User: The target is a NIPSNAP family protein from Bryobacterales.

Target sequence: MLKKLLLASLLMTTMTFAADTRIYELRTYRTLDGRLDALMTRFRDHTLRLFEKHGMENLGYWVPEDQPNTLIYLLGHKSKEAGMKSWADFQKDTDWVKARTASEVSGKIVEKVDRVWLSPTDFSKMK

Starting nanobody, numbered sequentially: QVQLVETGGGLVQPGGSLRLSCAASGFISDDYILGWARQVPGKGLEWVSYIFPDGVTIYQDSVKGRFTISRDNAKSTVYLQMNSLKPEDTAVYYCATYKDLFGAELEPRSWGQGTQVTVSS

Predicted complex (target, then binder):
Amino acid sequence: MLKKLLLASLLMTTMTFAADTRIYELRTYRTLDGRLDALMTRFRDHTLRLFEKHGMENLGYWVPEDQPNTLIYLLGHKSKEAGMKSWADFQKDTDWVKARTASEVSGKIVEKVDRVWLSPTDFSKMK
Amino acid sequence: QVQLVETGGGLVQPGGSLRLSCAASGFISDDYILGWARQVPGKGLEWVSYIFPDGVTIYQDSVKGRFTISRDNAKSTVYLQMNSLKPEDTAVYYCATYKDLFGAELEPRSWGQGTQVTVSS
Repeated sequence: MLKKLLLASLLMTTMTFAADTRIYELRTYRTLDGRLDALMTRFRDHTLRLFEKHGMENLGYWVPEDQPNTLIYLLGHKSKEAGMKSWADFQKDTDWVKARTASEVSGKIVEKVDRVWLSPTDFSKMK
Repeated sequence: QVQLVETGGGLVQPGGSLRLSCAASGFISDDYILGWARQVPGKGLEWVSYIFPDGVTIYQDSVKGRFTISRDNAKSTVYLQMNSLKPEDTAVYYCATYKDLFGAELEPRSWGQGTQVTVSS
């Protein structure tokens, strides 16, 4: 009786108060012609690790099937405010500045960035 | 359009000091990053230092501990104090403003004309 009540209470508590505060950030990078491979190398070798260092959760990375020079990716944040702080800290990280400048020895990589902050819906598996 | 004008360059002996100044002729947006870059002879342009809107400063490894970036908002001026100068610091130094491209890049918005720094016996 008590163990079943305790388990049900814990389950109800976790289901009722499960973290639903995670905010998502969808980012679309458009590169200059011929620079997508350099961008992906920088992400693979440096950027994903540096995102985690600064509290940004890597959730997925994609290239569109029919749109060249484009990388689309999704980050998770505890809140929009936390995400904005993470970006501020990330851009000041000299490990990031070194990685960025090293990748650009042969010229600029990123032409444009679009960003959308996203709240999950109650029908999403990702919450 | 903001104009940036650097002053304070010149010839100095190894171990010496110079203070570069960069005066802006107009408004610089609050969210712009200010910085110094240099064109080293026979090499490309390289960053030296940034100062962020919140006052945080960063430096490339080769100048860390010797150079100090600062700003005076009342005068719309950015400074670079260069101490313990070495021959490899010889370059044309440029002041610049940068816009952050959502963390992906620092996009230059304005550049000065440059000031020559020569460190030589």

Advisor: All structures and binding outcomes discussed here are computed predictions, not measurements.

User: The first candidate combines Y50G, F52W and Y59W in the binder's CDR2. What happens?

Advisor: Originally, F52 rests against target Q91 and K92, Y50 grazes target V97 and R100, and Y59 brushes target T94. The combination is predicted to diminish binding greatly. No reliable bound arrangement emerges, and the three effects cannot be separated. The starting design remains the parent sequence, on which the next candidate is built.

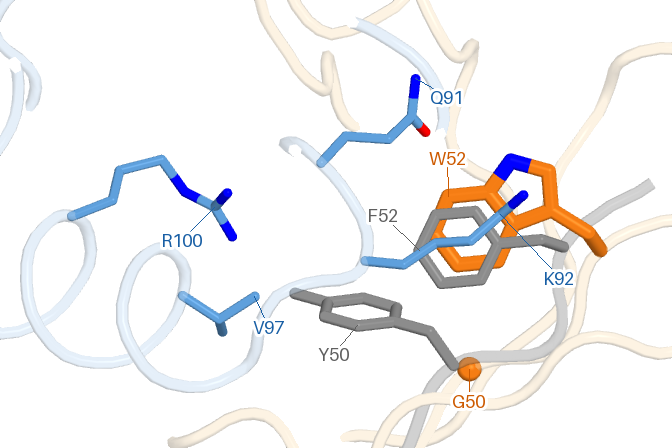
F52W and Y50G are overlaid on the parent's pose near target Q91, K92, V97 and R100, with old side chains gray, new ones orange and target residues blue. Dashes in these pictures mark polar contacts in a single prediction; the discussion ignores those that don't recur across predictions.

User: What about D100F in CDR3?

Advisor: D100 lies against target Q91 and hydrogen bonds to it. This candidate is a poorer predicted binder and is dropped. Phenylalanine still touches Q91 but cannot make that bond, a plausible cost, although contacts also rearrange elsewhere: binder I58, for example, leaves target K92.

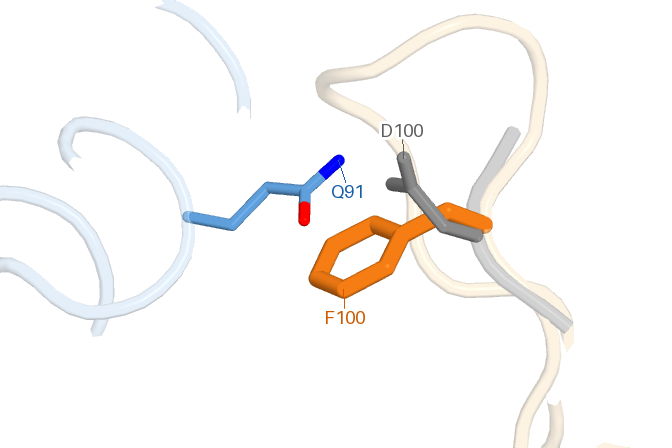
D100F is shown beside target Q91.

User: How does A104G fare, in the same loop?

Advisor: A104 sits against target Y29. The substitution is predicted to boost binding and enters the parent sequence. The glycine backbone hydrogen bonds to target W96 and R100, while binder E105 takes over the Y29 contact. Losing the methyl group probably gives the backbone room or flexibility to reach these partners.

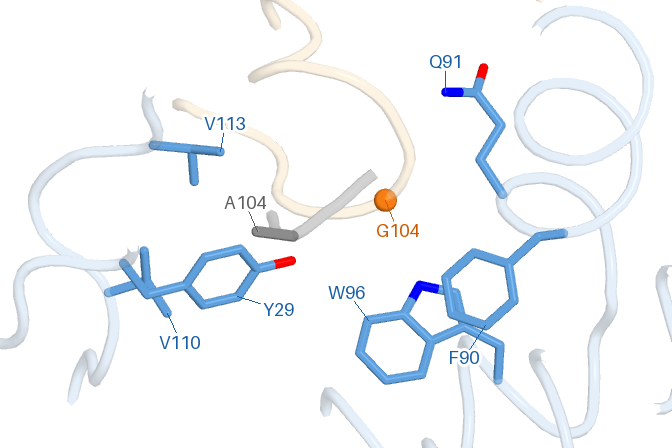
A104G is shown among target Y29, F90, Q91, W96, V110 and V113.

User: And L101T?

Advisor: L101, in CDR3, only skims target R27 and V113. Threonine is strongly disfavored by the calculation, so leucine stays. The new residue finds no stable contact, the binder shifts, and its F102 loses contact with target R27 and R115. Leucine may help position the loop despite touching so little.

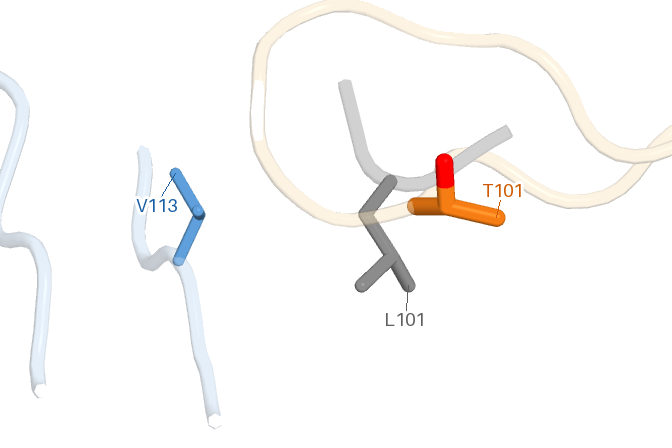
L101T is shown next to target V113.

User: What does L101A do?

Advisor: It replaces the same leucine, with its light contacts to target R27 and V113. Alanine is predicted to diminish binding, though less than threonine, and is not kept. It still grazes V113, but probably fills too little space to support the loop as leucine does.

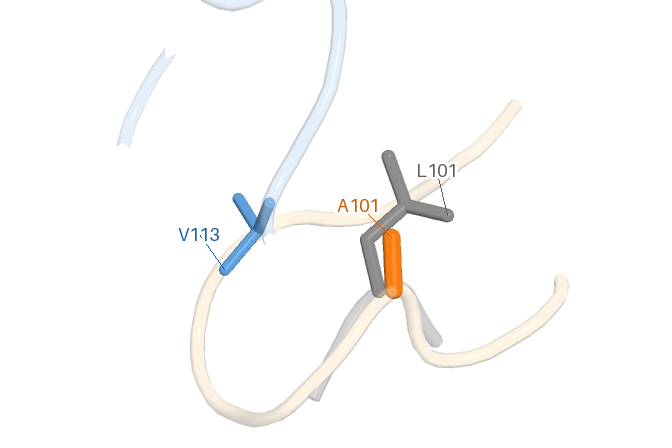
L101A is shown with target V113.

User: Suppose D31E, F102Y and E105D come together?

Advisor: D31, in CDR1, has no lasting target contact. In CDR3, F102 lies against target V113 and R115, and its backbone hydrogen bonds to target R27. E105 touches target Y29 and V110 and forms a salt bridge with target R42, close to the like charge of target E104.

This candidate is a better predicted binder, and all three substitutions join the parent sequence. E31 stays off the interface, Y102 preserves the phenylalanine's contacts, and D105 retains its neighbors except Y29. These contacts do not explain the gain, and no single substitution can take the credit.

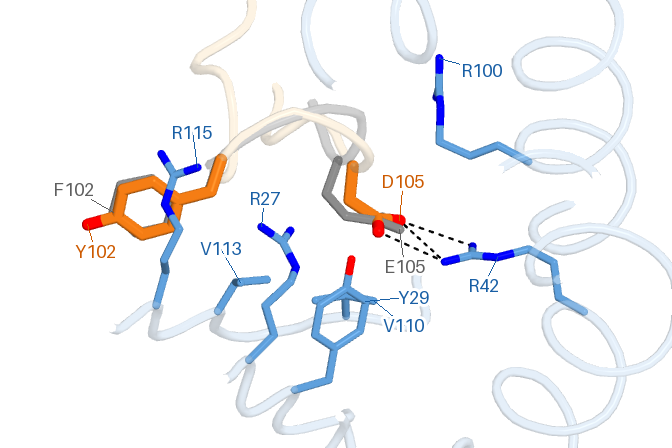
E105D and F102Y are shown with target R27, Y29, R42, V110, V113 and R115.

User: How about L101E, G104D and D105E?

Advisor: In the parent sequence, L101 rests on target V113, the G104 backbone bonds to target W96, and D105 pairs with target R42 beside V110 and E104. Predicted binding is essentially unchanged, so the parent sequence stands.

The new D104 forms a salt bridge with target R27, hydrogen bonds to target Y29 and nestles among target W87, F90 and W96. The E101 backbone bonds to target R115, and E105 keeps the aspartate's partners. However, binder W47 loses target T101, and binder D100 loses its bond to target Q91. Those losses, and the cost of burying a charge, may offset the gains.

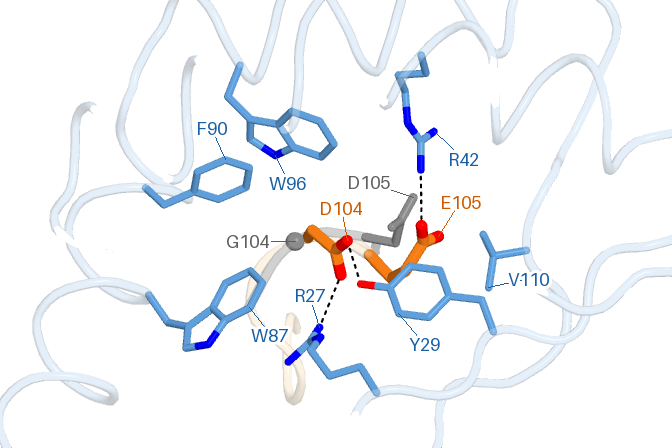
G104D and D105E are shown with target R27, Y29, R42, W87, F90, W96 and V110.

User: What comes of I58S, L101D and L106E?

Advisor: I58, in CDR2, contacts target K92 and T94. In CDR3, L101 meets target V113 and L106 leans on target R100. The calculation heavily disfavors this set, which is discarded. The binder cannot be placed with confidence. Making three hydrophobic side chains polar plausibly removes useful packing, but their separate effects are unknown.

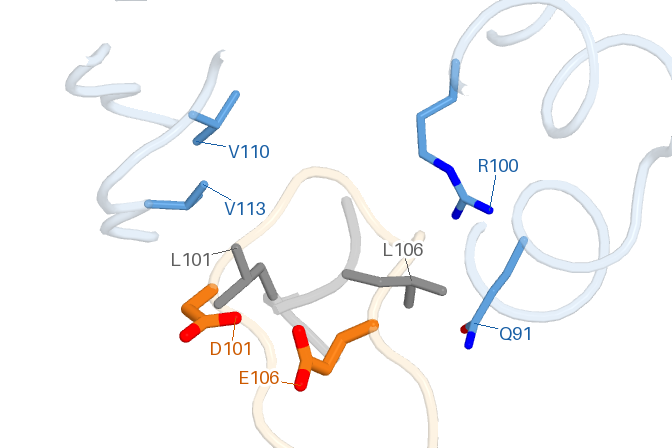
L101D and L106E are shown near target Q91, R100, V110 and V113.

User: What is the effect of Y50P?

Advisor: Y50 now sits against target V97. The candidate is a far poorer predicted binder, so tyrosine stays. There is no dependable pose to inspect, but proline removes both the aromatic ring and a backbone hydrogen bond donor, and might distort CDR2.

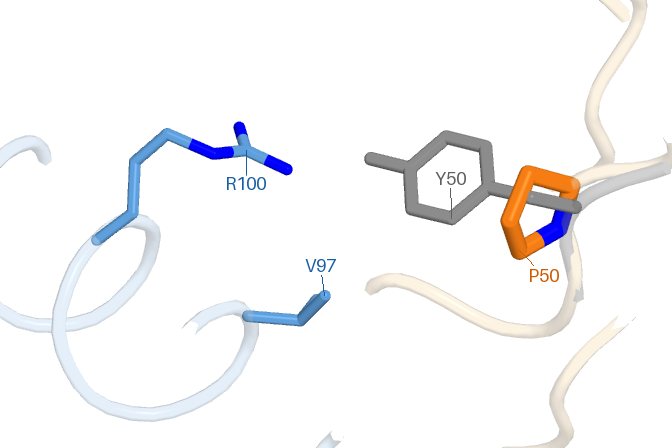
Y50P is overlaid on the parent's pose beside target V97 and R100.

User: And L101I?

Advisor: L101 packs against target V113. Its isomer is predicted to diminish binding sharply and is rejected. Isoleucine only brushes target V110 and V113. Like threonine, it branches right next to the backbone, and both fare worse than alanine, suggesting that this loop position tolerates such branching poorly.

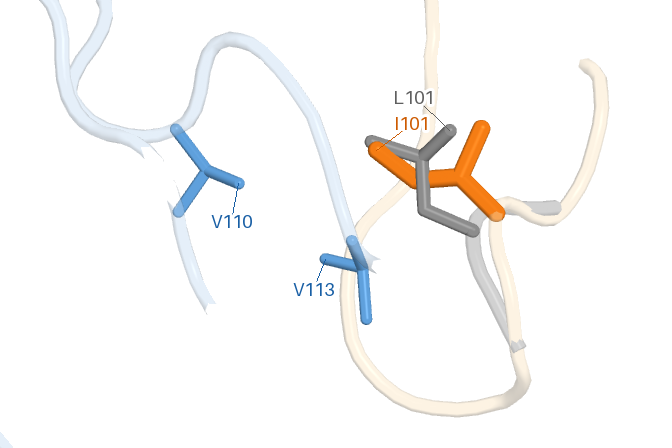
L101I is shown with target V110 and V113.

User: How does L106G turn out?

Advisor: L106 lies along target R100. Glycine is disfavored by the calculation and is not carried forward. It scarcely reaches R100, and the binder shifts, gaining framework contacts while losing its I58, L101 and G104 contacts with target K92, V113 and W96, respectively. Leucine probably steadies the pose by resting on the arginine's long side chain.

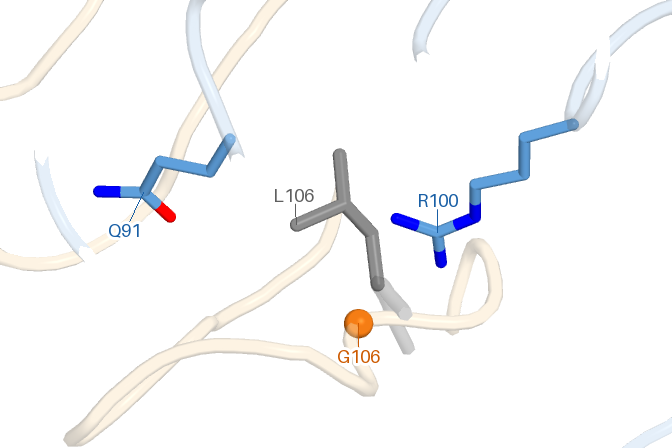
L106G is shown beside target Q91 and R100.

User: What about Y50R?

Advisor: The tyrosine's partner is again target V97. This is a much poorer predicted binder, leaving the parent sequence unchanged. Arginine still touches V97, and framework L45 and W47 gain contacts with target T101 and K98, so the contacts alone do not explain it. A positive charge near target R100 may be unfavorable.

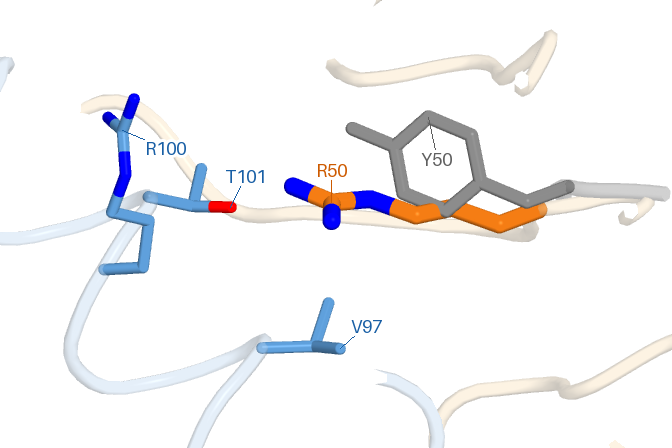
Y50R is shown with target V97, R100 and T101.

User: What happens with D105Y?

Advisor: D105 makes the salt bridge to target R42 and touches target V110, near target E104. Tyrosine is predicted to diminish binding greatly and is dropped. The binder adopts a different pose, with Y105 against target Q91. Trading the charge pair for a bulky ring likely removes an anchor for CDR3.

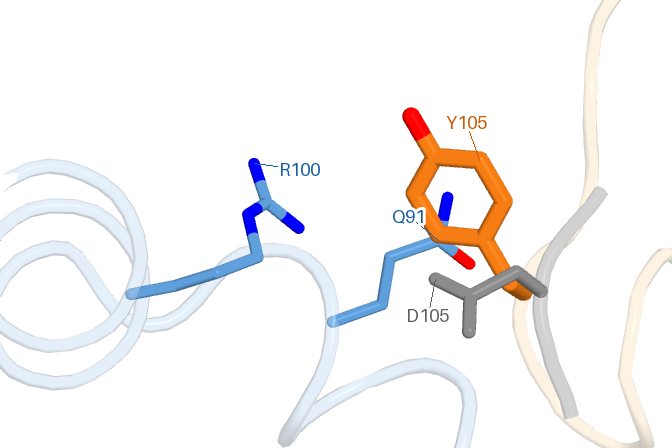
D105Y is shown near target Q91 and R100, with the parent overlaid on the candidate's pose.

User: And I58V, D100T and L101E together?

Advisor: I58 touches target K92 and T94, D100 hydrogen bonds to target Q91, and L101 meets target V113. The trio is strongly disfavored by the calculation and set aside. No trustworthy pose results, so the cause is unresolved. L101E also appears in the earlier neutral combination, which cautions against blaming it alone.

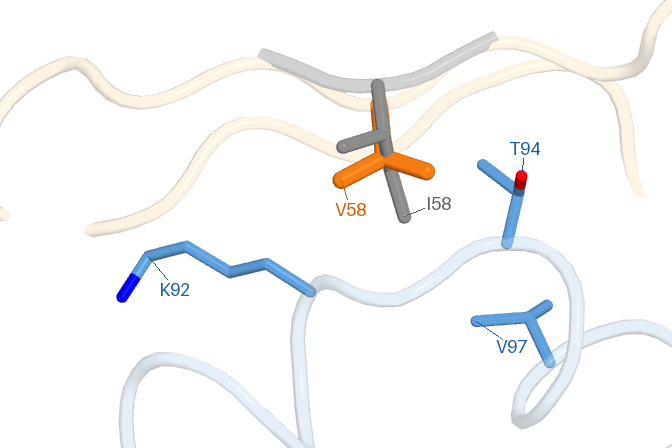
I58V is overlaid on the parent's pose near target K92, T94 and V97.

User: How does D100S do?

Advisor: D100 contributes its hydrogen bond to target Q91. Serine is favored by the calculation and becomes part of the parent sequence. It keeps that bond, which phenylalanine loses. Because glutamine needs no charged partner, a small neutral side chain may supply the bond at a lower cost in shedding water.

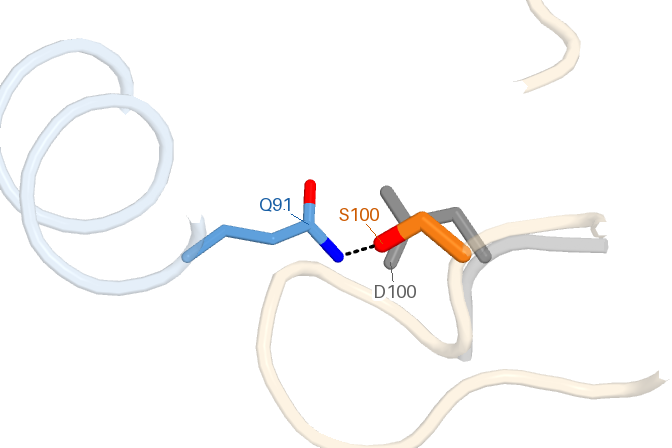
D100S is shown next to target Q91.

User: What does D54M do?

Advisor: D54, in CDR2, forms a salt bridge with target K92. The candidate is a far poorer predicted binder, so aspartate stays. Methionine makes no persistent target contact, which points to the lost charge pair as the likely cause.

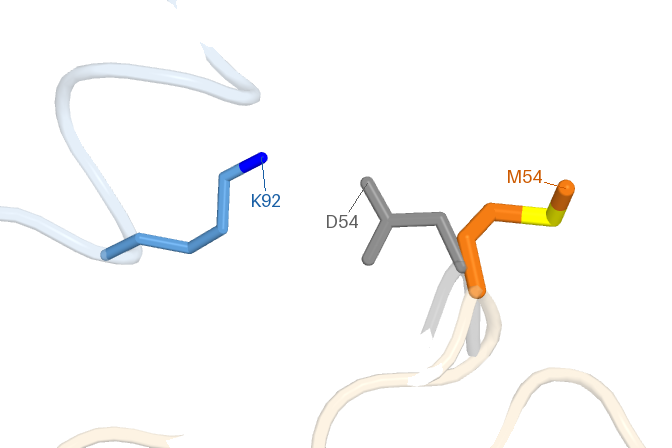
D54M is shown beside target K92.

User: Which design is best overall?

Advisor: The one carrying D31E, D100S, F102Y, A104G and E105D. It is a far better predicted binder than the starting nanobody, and its interface is modelled with confidence.

Final sequence: QVQLVETGGGLVQPGGSLRLSCAASGFISDEYILGWARQVPGKGLEWVSYIFPDGVTIYQDSVKGRFTISRDNAKSTVYLQMNSLKPEDTAVYYCATYKSLYGGDLEPRSWGQGTQVTVSS

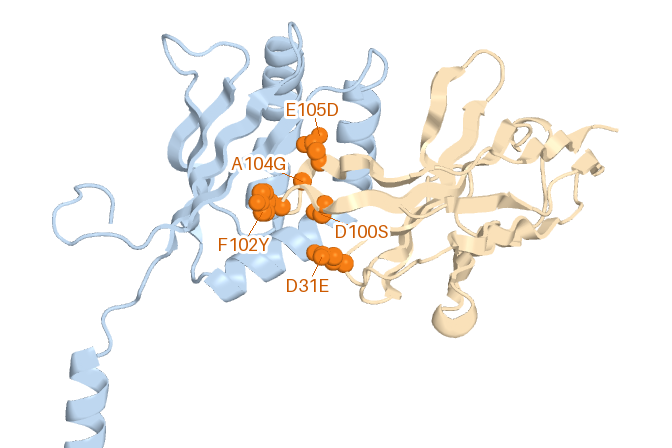
The final complex is shown with the target pale blue, the binder pale orange and side chains that differ from the start as orange spheres.

User: What does this target want from a binder?

Advisor: The predictions favor two acidic anchors, binder D54 facing target K92 and binder D105 facing target R42. Binder W47, F52, V56 and I58 provide aromatic and aliphatic packing along the helical surface of target Q91, K92, T94, V97 and T101, while binder Y50 hydrogen bonds to target R100 in the final model.

In CDR3, they favor a small hydrogen bonding serine at 100 for target Q91, glycine at 104 for a backbone bond to target W96, and leucines at 101 and 106 against target V113 and R100. An aromatic residue at 102 covers target V113, D114 and R115, its backbone bonding to target R27.

They disfavor removing either acidic anchor, proline or arginine at binder position 50, phenylalanine at 100, glycine at 106, and alanine or especially threonine or isoleucine at 101. Extra contacts alone do not ensure better predicted binding.